The starting design is a 125-residue nanobody that sits against the strands and neighbouring loops of its target, a putative pterin-4-alpha-carbinolamine dehydratase from Litorimonas taeanensis. Nothing here is measured: every structure and every effect on binding is a prediction.

Target sequence: METLNPKDVAQDLDGWTGGDDFITKVFRFDDFAQAFGWMTQIAIIADKMDHHPEWFNVYNRVDVTLTTHDAGGVTEKDVTLAKAMEKAAT

Starting nanobody: DVQLVESGGGSVQAGGSLRLSCAASGKTYYLAMFGWFRQAPGKEREGVAAGFTFSGRRYYADSVKGRFTVSLDNAENTVYLQMNSLKPEDTALYYCAAAEEISAYYFEEEEYDYWGQGTQVTVSS

The predicted pose of the binder on its target:
């Protein structure tokens, strides 16, 4: 499974940053209902992909970290999920 | 309105161990990232360990990998730094830091919102 350079991947995404083996972004919404609604929309996509985010929600904020554990880094699956997250947040 | 207080510093012989504690108080449930930094005399402050509060991710500088372990006790709002196999070059003032948001730049001081006042670690040969 091919890994990608996280910093390069994050550069092509709006508001993401790349660490050593992950990409991350903090999403903010108007309130809890909108944040949770967004999370449920992403959960459906993640479940279908069998690829899930590491994330944490407090009120209107969702802290997201994406990585592919069995690859030891960022893969196309992480990029695909990140793009879905962005599309659902607009 | 978060306050961080370090403790557990002191003097130890090379090869010894110390455990630092960082007690957090105030509005702590917003904290998403924590870090340990150190500053040796005449050097710039550097990150040595960091972690994301809720994901269990932990990161270490190459100079301390395998010797230092960072952990979190959510029930007591306390971050620990277990330092084993200490060397004279580990002598420094150690700072605890915390941030409300996670960041890929977890060893960059600018990413942290709250800082403790530091605790001295001295390792003699």
């Amino acid at each position: 499974m091919e890994t990608l350079n996280p910093k390069d991947v994050a550069q092509d995404l709006d508001g993401w940053t790349g660490g050593d083996d992950f990409i991350t972004k903090v999403f903010r919404f108007d309130d809890f209902a909108q944040a949770f609604g967004w999370m449920t929309q992403i959960a459906i996509i993640a479940d279908k992909m069998d690829h899930h985010p590491e994330w944490f929600n407090v009120y209107n904020r969702v802290d997201v970290t994406l990585t592919t554990h069995d690859a030891g880094g960022v893969t196309e699956k992480d990029v695909t999920l990140a793009k879905a997250m962005e599309k659902a947040a607009t | 309105d978060v306050q961080l207080v370090e403790s557990g510093g002191g003097s130890v012989q090379a090869g010894g161990s110390l455990r630092l504690s960082c007690a957090a108080s105030g509005k702590t449930y917003y904290l998403a990232m924590f870090g340990w930094f150190r500053q040796a005399p005449g050097k710039e402050r550097e990150g040595v360990a960091a972690g994301f509060t809720f994901s269990g991710r932990r990161y270490y500088a190459d100079s301390v990998k395998g010797r230092f372990t960072v952990s979190l006790d959510n029930a007591e709002n306390t971050v620990y730094l277990q330092m084993n196999s200490l060397k004279p070059e580990d002598t420094a003032l150690y700072y605890c830091a915390a941030a409300e948001e996670i960041s890929a730049y977890y060893f960059e001081e600018e990413e942290y919102d709250y800082w403790g006042q530091g605790t001295q670690v001295t390792v003699s040969s």

Numbering runs sequentially along each chain and follows no antibody scheme. CDR1 meets target V58 and R61. CDR2 lies against target F22, F56 and T65 and forms salt bridges with target D21 and E54. CDR3 reaches from the target loop holding T17, G18 and F22 to strand residues V26, R28, R61 and D63.

R57L replaces the CDR2 arginine that pairs with target D21 and E54 and rests against target T65. In this mutant, predicted recognition of the target is far better, and it becomes the parent. The leucine touches target T67, while binder A32, F52 and F54 gain contacts with target F56, T65 and E54, respectively. A compact nonpolar side chain may let the loops settle closer, outweighing the lost salt bridges.

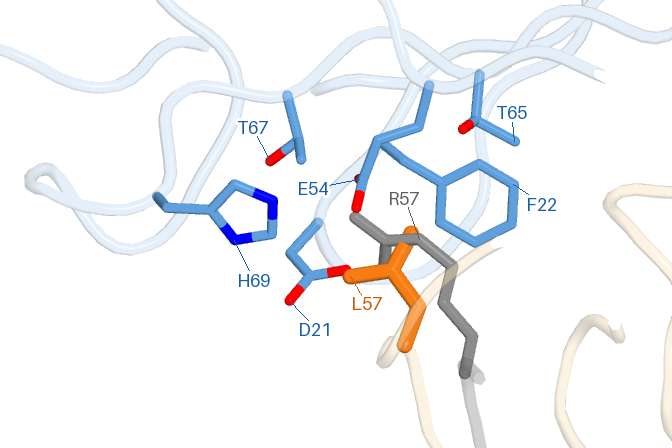
R57L, with the old side chain in gray, the new one in orange, and target D21, F22, E54, T65, T67 and H69 in blue. Each close-up shows one of several predicted models, with close polar atoms joined by dashes; the text counts only contacts that most of the models share.

S55N changes a CDR2 serine that lies against target E54. The mutant is predicted to bind more avidly than the parent, and the substitution is kept. The asparagine hydrogen-bonds to target E54 and T65, and binder L57 now meets target F22. The amide probably reaches polar partners that serine is too short to engage.

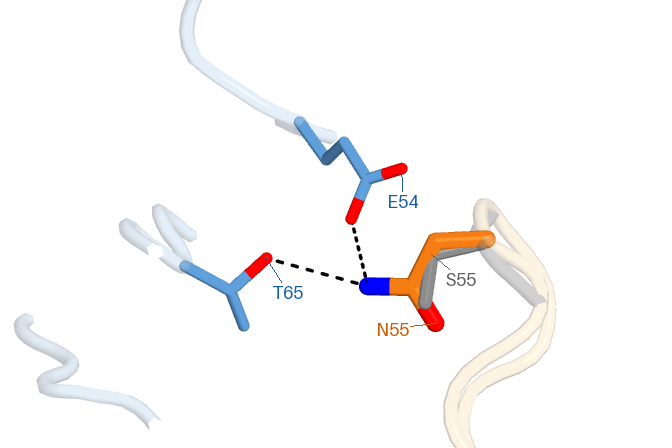
S55N beside target E54 and T65.

N55Q lengthens the side chain bonded to target E54 and T65 by one methylene. It yields a far looser predicted binder and is dropped. Glutamine still touches target E54 but makes neither hydrogen bond. Binder L57 trades target F22 for H69, and binder Y59 loses target D21. The longer amide seems to overshoot and disturb the rest of CDR2.

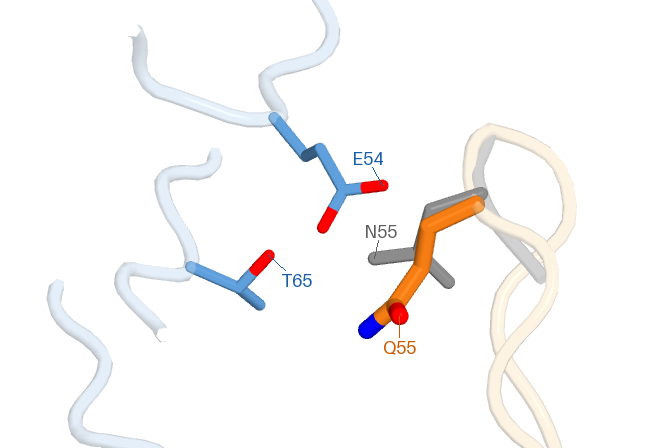
N55Q beside target E54 and T65.

Y30G, A32G and F54Y come together. In CDR1, Y30 touches target V58 and bonds through its backbone to target R61, while A32 touches target F56. In CDR2, F54 covers target E54, W55, F56, D63 and T65. Under these substitutions, computed affinity moves downward, and the parent stays. Binder G30 keeps the backbone bond, G32 only grazes the target, and Y54 hydrogen-bonds to target T65. Binder Y29 picks up target V58, but binder L57 loses target F22. The added hydroxyl may fit poorly, though its effect is not isolated.

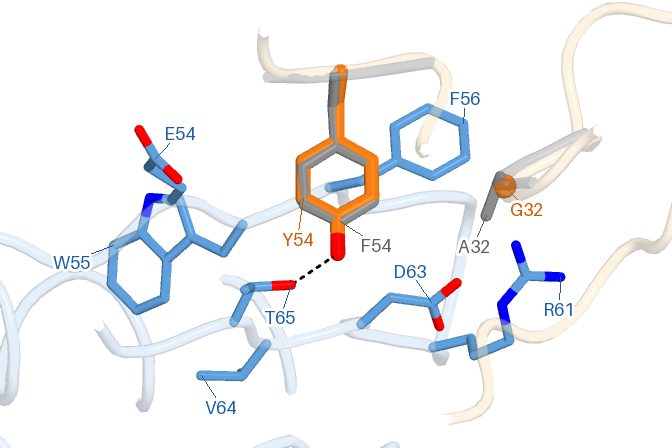
F54Y and A32G among target E54, W55, F56, R61, D63 and T65.

Y59N removes a CDR2 ring that lies along target D20, D21 and F22 and hydrogen-bonds to that D21. It is expected to weaken binding greatly and is not kept. No reliable bound arrangement emerges, so the new contacts are unknown. Asparagine is presumably too small to span this target loop.

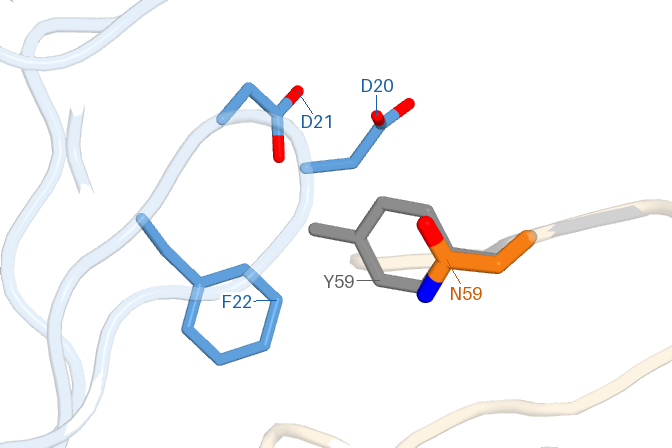
Y59N, overlaid on the parent's pose, with target D20, D21 and F22.

A32N, F54Y and L57R alter the alanine touching target F56, the phenylalanine covering the target strands, and the leucine touching target F22. Predicted recognition is far poorer, and the parent is retained. Binder N32 hydrogen-bonds to target D63, binder Y54 bonds to target T65, and the arginine regains its salt bridges. However, binder F52 and N55 lose their hold on target T65. The new polar contacts apparently fail to make up for a poorer fit, in keeping with the earlier preference for leucine at 57.

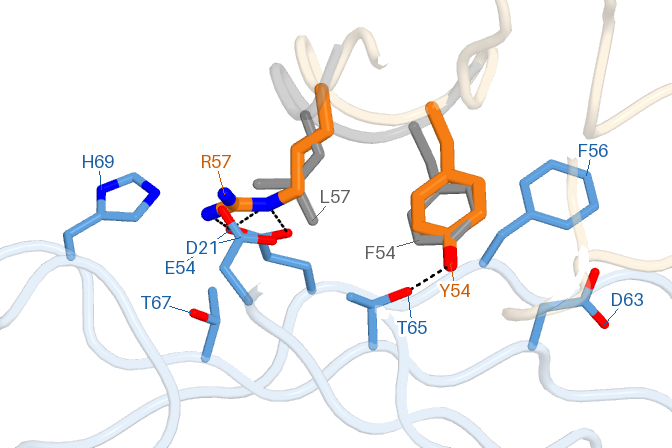
F54Y and L57R with target D21, E54, F56, T65, T67 and H69.

Y29F takes the hydroxyl off a CDR1 residue that only brushes target F56 and V58. This mutant is predicted to bind less avidly than the parent and is set aside. Phenylalanine brushes the same residues, so the contacts do not explain the loss.

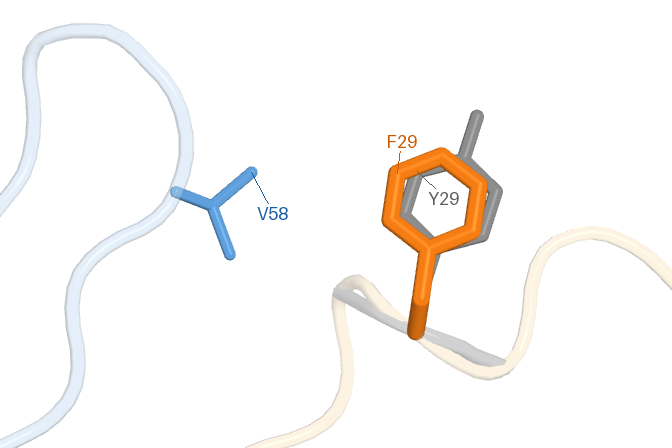
Y29F near target V58.

I102L, Y105F and Y106F all fall in CDR3. Binder I102 rests on target D63 and bonds to it through the backbone, binder Y105 grazes target T17, and binder Y106 leans on target F22. Together they yield a much looser binder in the prediction, and none is kept. The leucine adds contacts with target T24 and T65, and the two rings meet target T17 and F22, but binder F54 loses target D63. Leucine's different branching may crowd that ring, although the three effects cannot be separated.

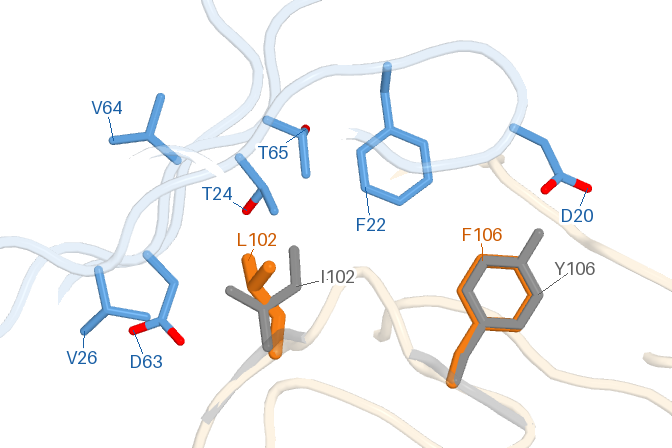
I102L and Y106F with target D20, F22, T24, D63 and T65.

Y106L swaps the ring on target F22 for an aliphatic side chain. Modelled affinity hardly moves, and the parent stays. Leucine still contacts target F22. Binder L57 and A104 gain target T67 and G18, respectively, while binder F54 loses target D63. Nonpolar contact seems sufficient at 106, suggesting that the previous mutant suffers mainly from its other substitutions, and not simply from losing the D63 contact.

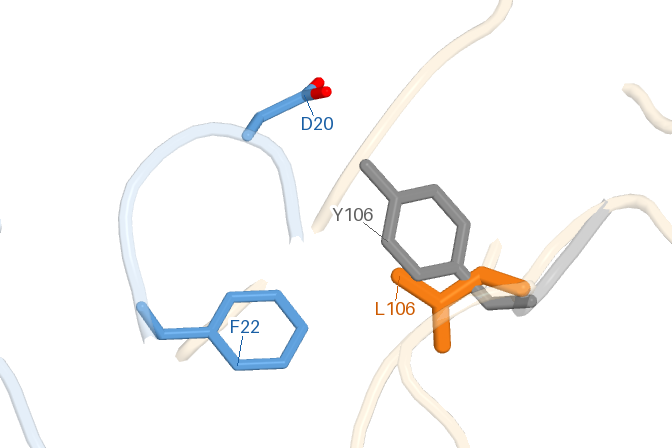
Y106L beside target D20 and F22.

Y30G, A32G and E111K remove the CDR1 side chains touching target V58 and F56 and reverse a CDR3 charge that has no lasting target contact. Binding is expected to improve, and this mutant becomes the parent. Binder G30 keeps its backbone bond to target R61, binder Y29 takes over target V58, and binder G32 sits at the edge of contact. The lysine finds no steady partner, so the contacts leave the gain unexplained. The same glycines fare worse alongside F54Y, which could reflect a cost of that tyrosine, a benefit of the lysine, or both.

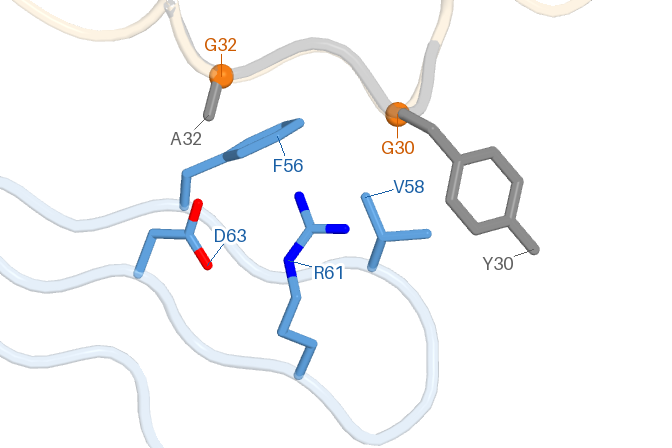
Y30G and A32G with target F56, V58, R61 and D63.

E101D shortens a CDR3 glutamate that touches target V26 and R61 and pairs with target R28. Predicted recognition is poorer, so glutamate stays. Aspartate forms salt bridges with both target arginines but also sits close to target D63. Repulsion between the two carboxylates may outweigh the extra bridge.

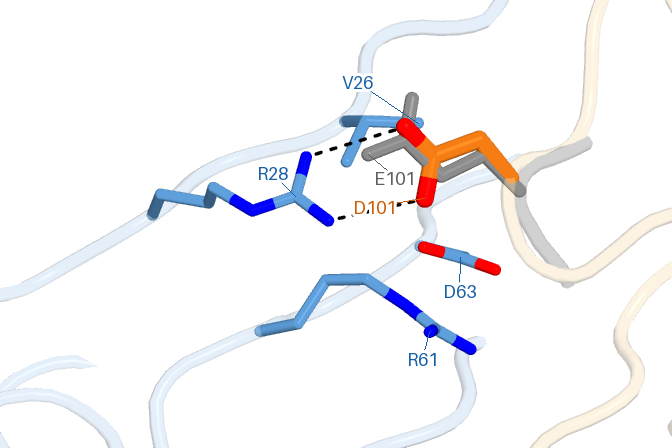
E101D among target V26, R28, R61 and D63.

I102H puts an imidazole in place of the isoleucine held against target D63. The mutant is expected to bind far less avidly than the parent and is dropped. Its placement on the target is uncertain. Isoleucine's β-branched shape may support the backbone hydrogen bond in a way that histidine, and perhaps leucine, cannot.

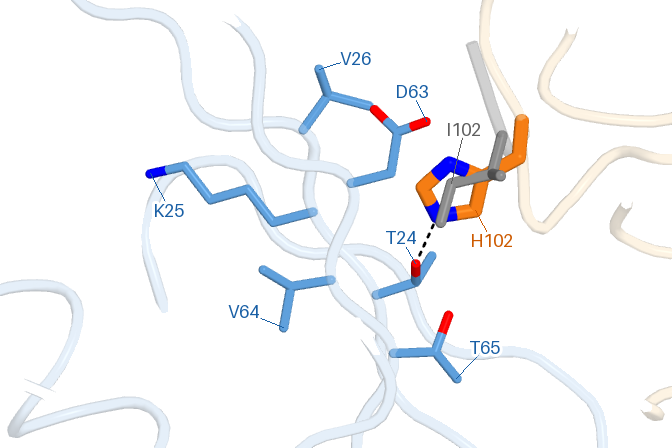
I102H with target T24, V26, D63 and T65.

G30W, L31T and F54R change the glycine bonded to target R61, a CDR1 leucine that skims target F56, and the ring covering the target strands. They yield a far looser predicted binder and are discarded. No dependable complex is obtained. A charge replacing the well-packed ring is a plausible cause, but either CDR1 substitution could contribute.

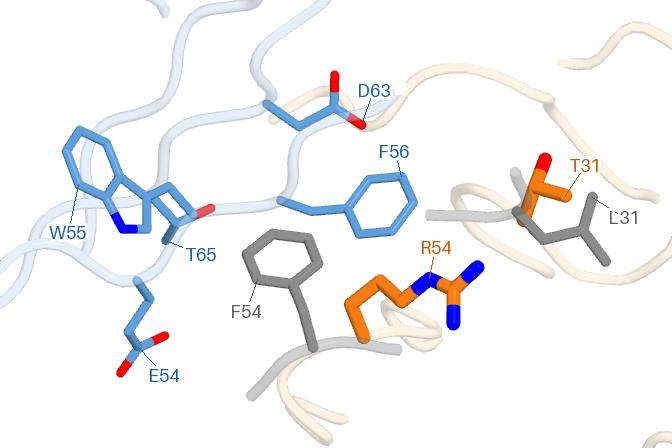
F54R and L31T with target E54, W55, F56, D63 and T65.

Y29R, Y59D and I102T affect all three CDRs, at residues touching target V58, the target D20 to F22 loop, and target D63, respectively. Computed affinity falls sharply, and the parent is unchanged. The mutant cannot be placed with confidence. Aspartate at 59 would face two target aspartates, a likely penalty, though it is not tested alone.

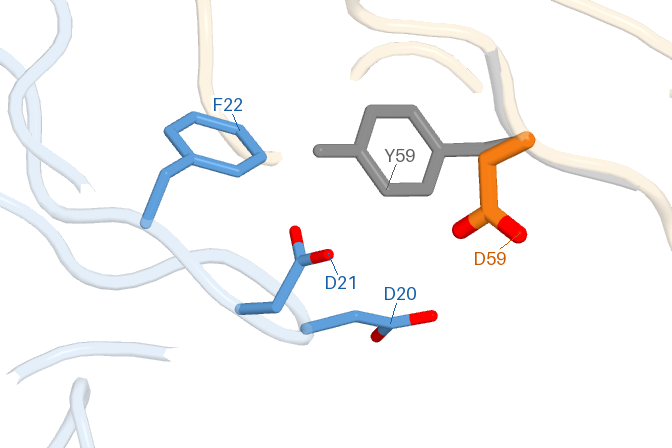
Y59D, overlaid on the parent's pose, with target D20, D21 and F22.

F54Y, N55S and K111E add a hydroxyl to the ring on the target strands, remove the amide bonded to target E54 and T65, and restore glutamate at a position without steady contact. They are expected to weaken binding greatly and are not carried forward. There is no trustworthy pose to inspect. Serine's earlier disadvantage at 55 probably accounts for part of the loss.

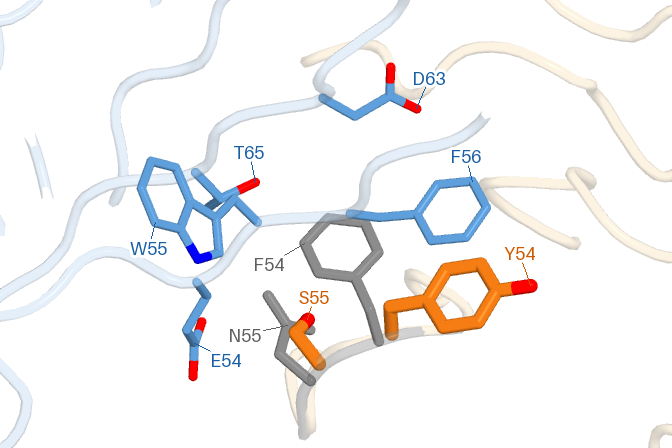
F54Y and N55S with target E54, W55, F56, D63 and T65.

N55K, L57T and E100K replace that same asparagine, the leucine on target F22, and a CDR3 glutamate whose backbone bonds to target R61. Predicted recognition is far poorer, and the parent stays. Binder K55 pairs with target E54 and hydrogen-bonds to target T65, and binder K100 keeps the backbone bond. Binder T57 has no stable contact, however, and binder F54 and Y59 lose their packing against target D63 and D21, respectively. Again, a salt bridge seems a poor exchange for close CDR2 packing.

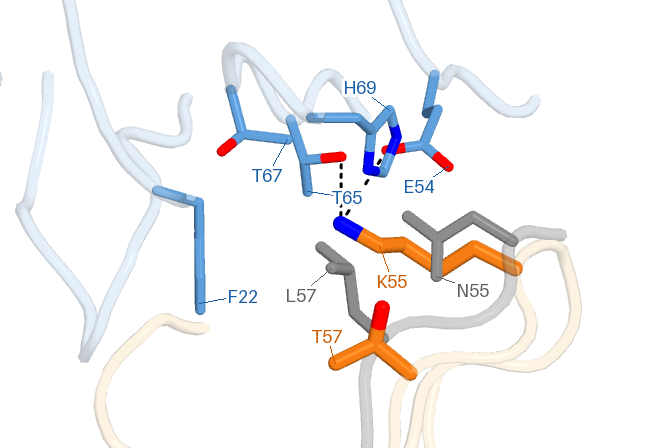
N55K and L57T with target F22, E54, T65, T67 and H69.

N55D turns the amide bonded to target E54 and T65 into a carboxylate of similar size. This mutant is predicted to bind far less avidly than the parent and is rejected. No well-defined binding mode is found. Aspartate lacks the amide's hydrogen-bond donor and would probably repel target E54.

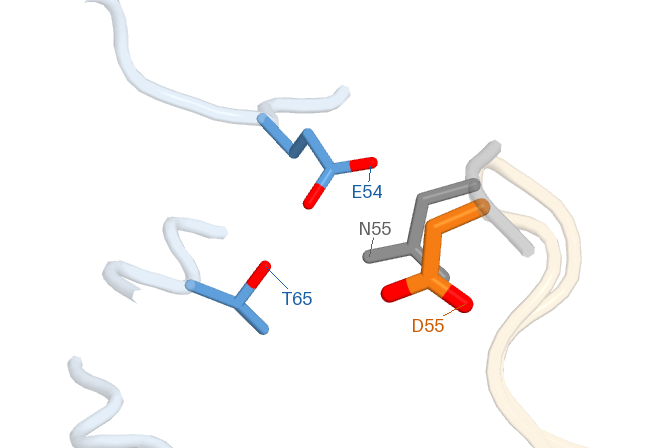
N55D beside target E54 and T65.

The best design overall carries Y30G, A32G, S55N, R57L and E111K. It is predicted to bind far better than the starting nanobody, and its interface is modelled with confidence.

Final nanobody: DVQLVESGGGSVQAGGSLRLSCAASGKTYGLGMFGWFRQAPGKEREGVAAGFTFNGLRYYADSVKGRFTVSLDNAENTVYLQMNSLKPEDTALYYCAAAEEISAYYFEEEKYDYWGQGTQVTVSS

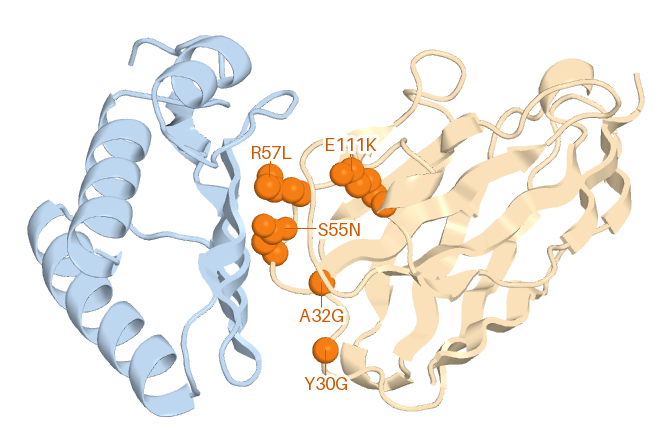
The whole final complex, with the target in pale blue, the binder in pale orange, and the side chains that differ from the start as orange spheres.

Against this target, the predictions favor a closely packed CDR2 with uncharged contact residues. Phenylalanines at binder 52 and 54 cover target F22, T65 and the strand around F56. Asparagine at 55 has the length and donor group to bridge target E54 and T65, leucine suits 57, and tyrosine at 59 spans the target's D20 to F22 loop. In CDR3, they favor glutamate at 101 facing target R28, isoleucine at 102 against target D63, and either tyrosine or leucine at 106 on target F22. Binder positions 30 and 100 hold target R61 through the backbone, and glycines at 30 and 32 are accommodated in the company of K111. The things to avoid are arginine at 57, a longer or acidic residue at 55, a short polar one at 59, aspartate at 101 and histidine at 102. Binder Y29 is best left alone, as is F54, although replacements at 54 appear only in combinations. Extra salt bridges are disfavored when they cost packing or bring like charges together.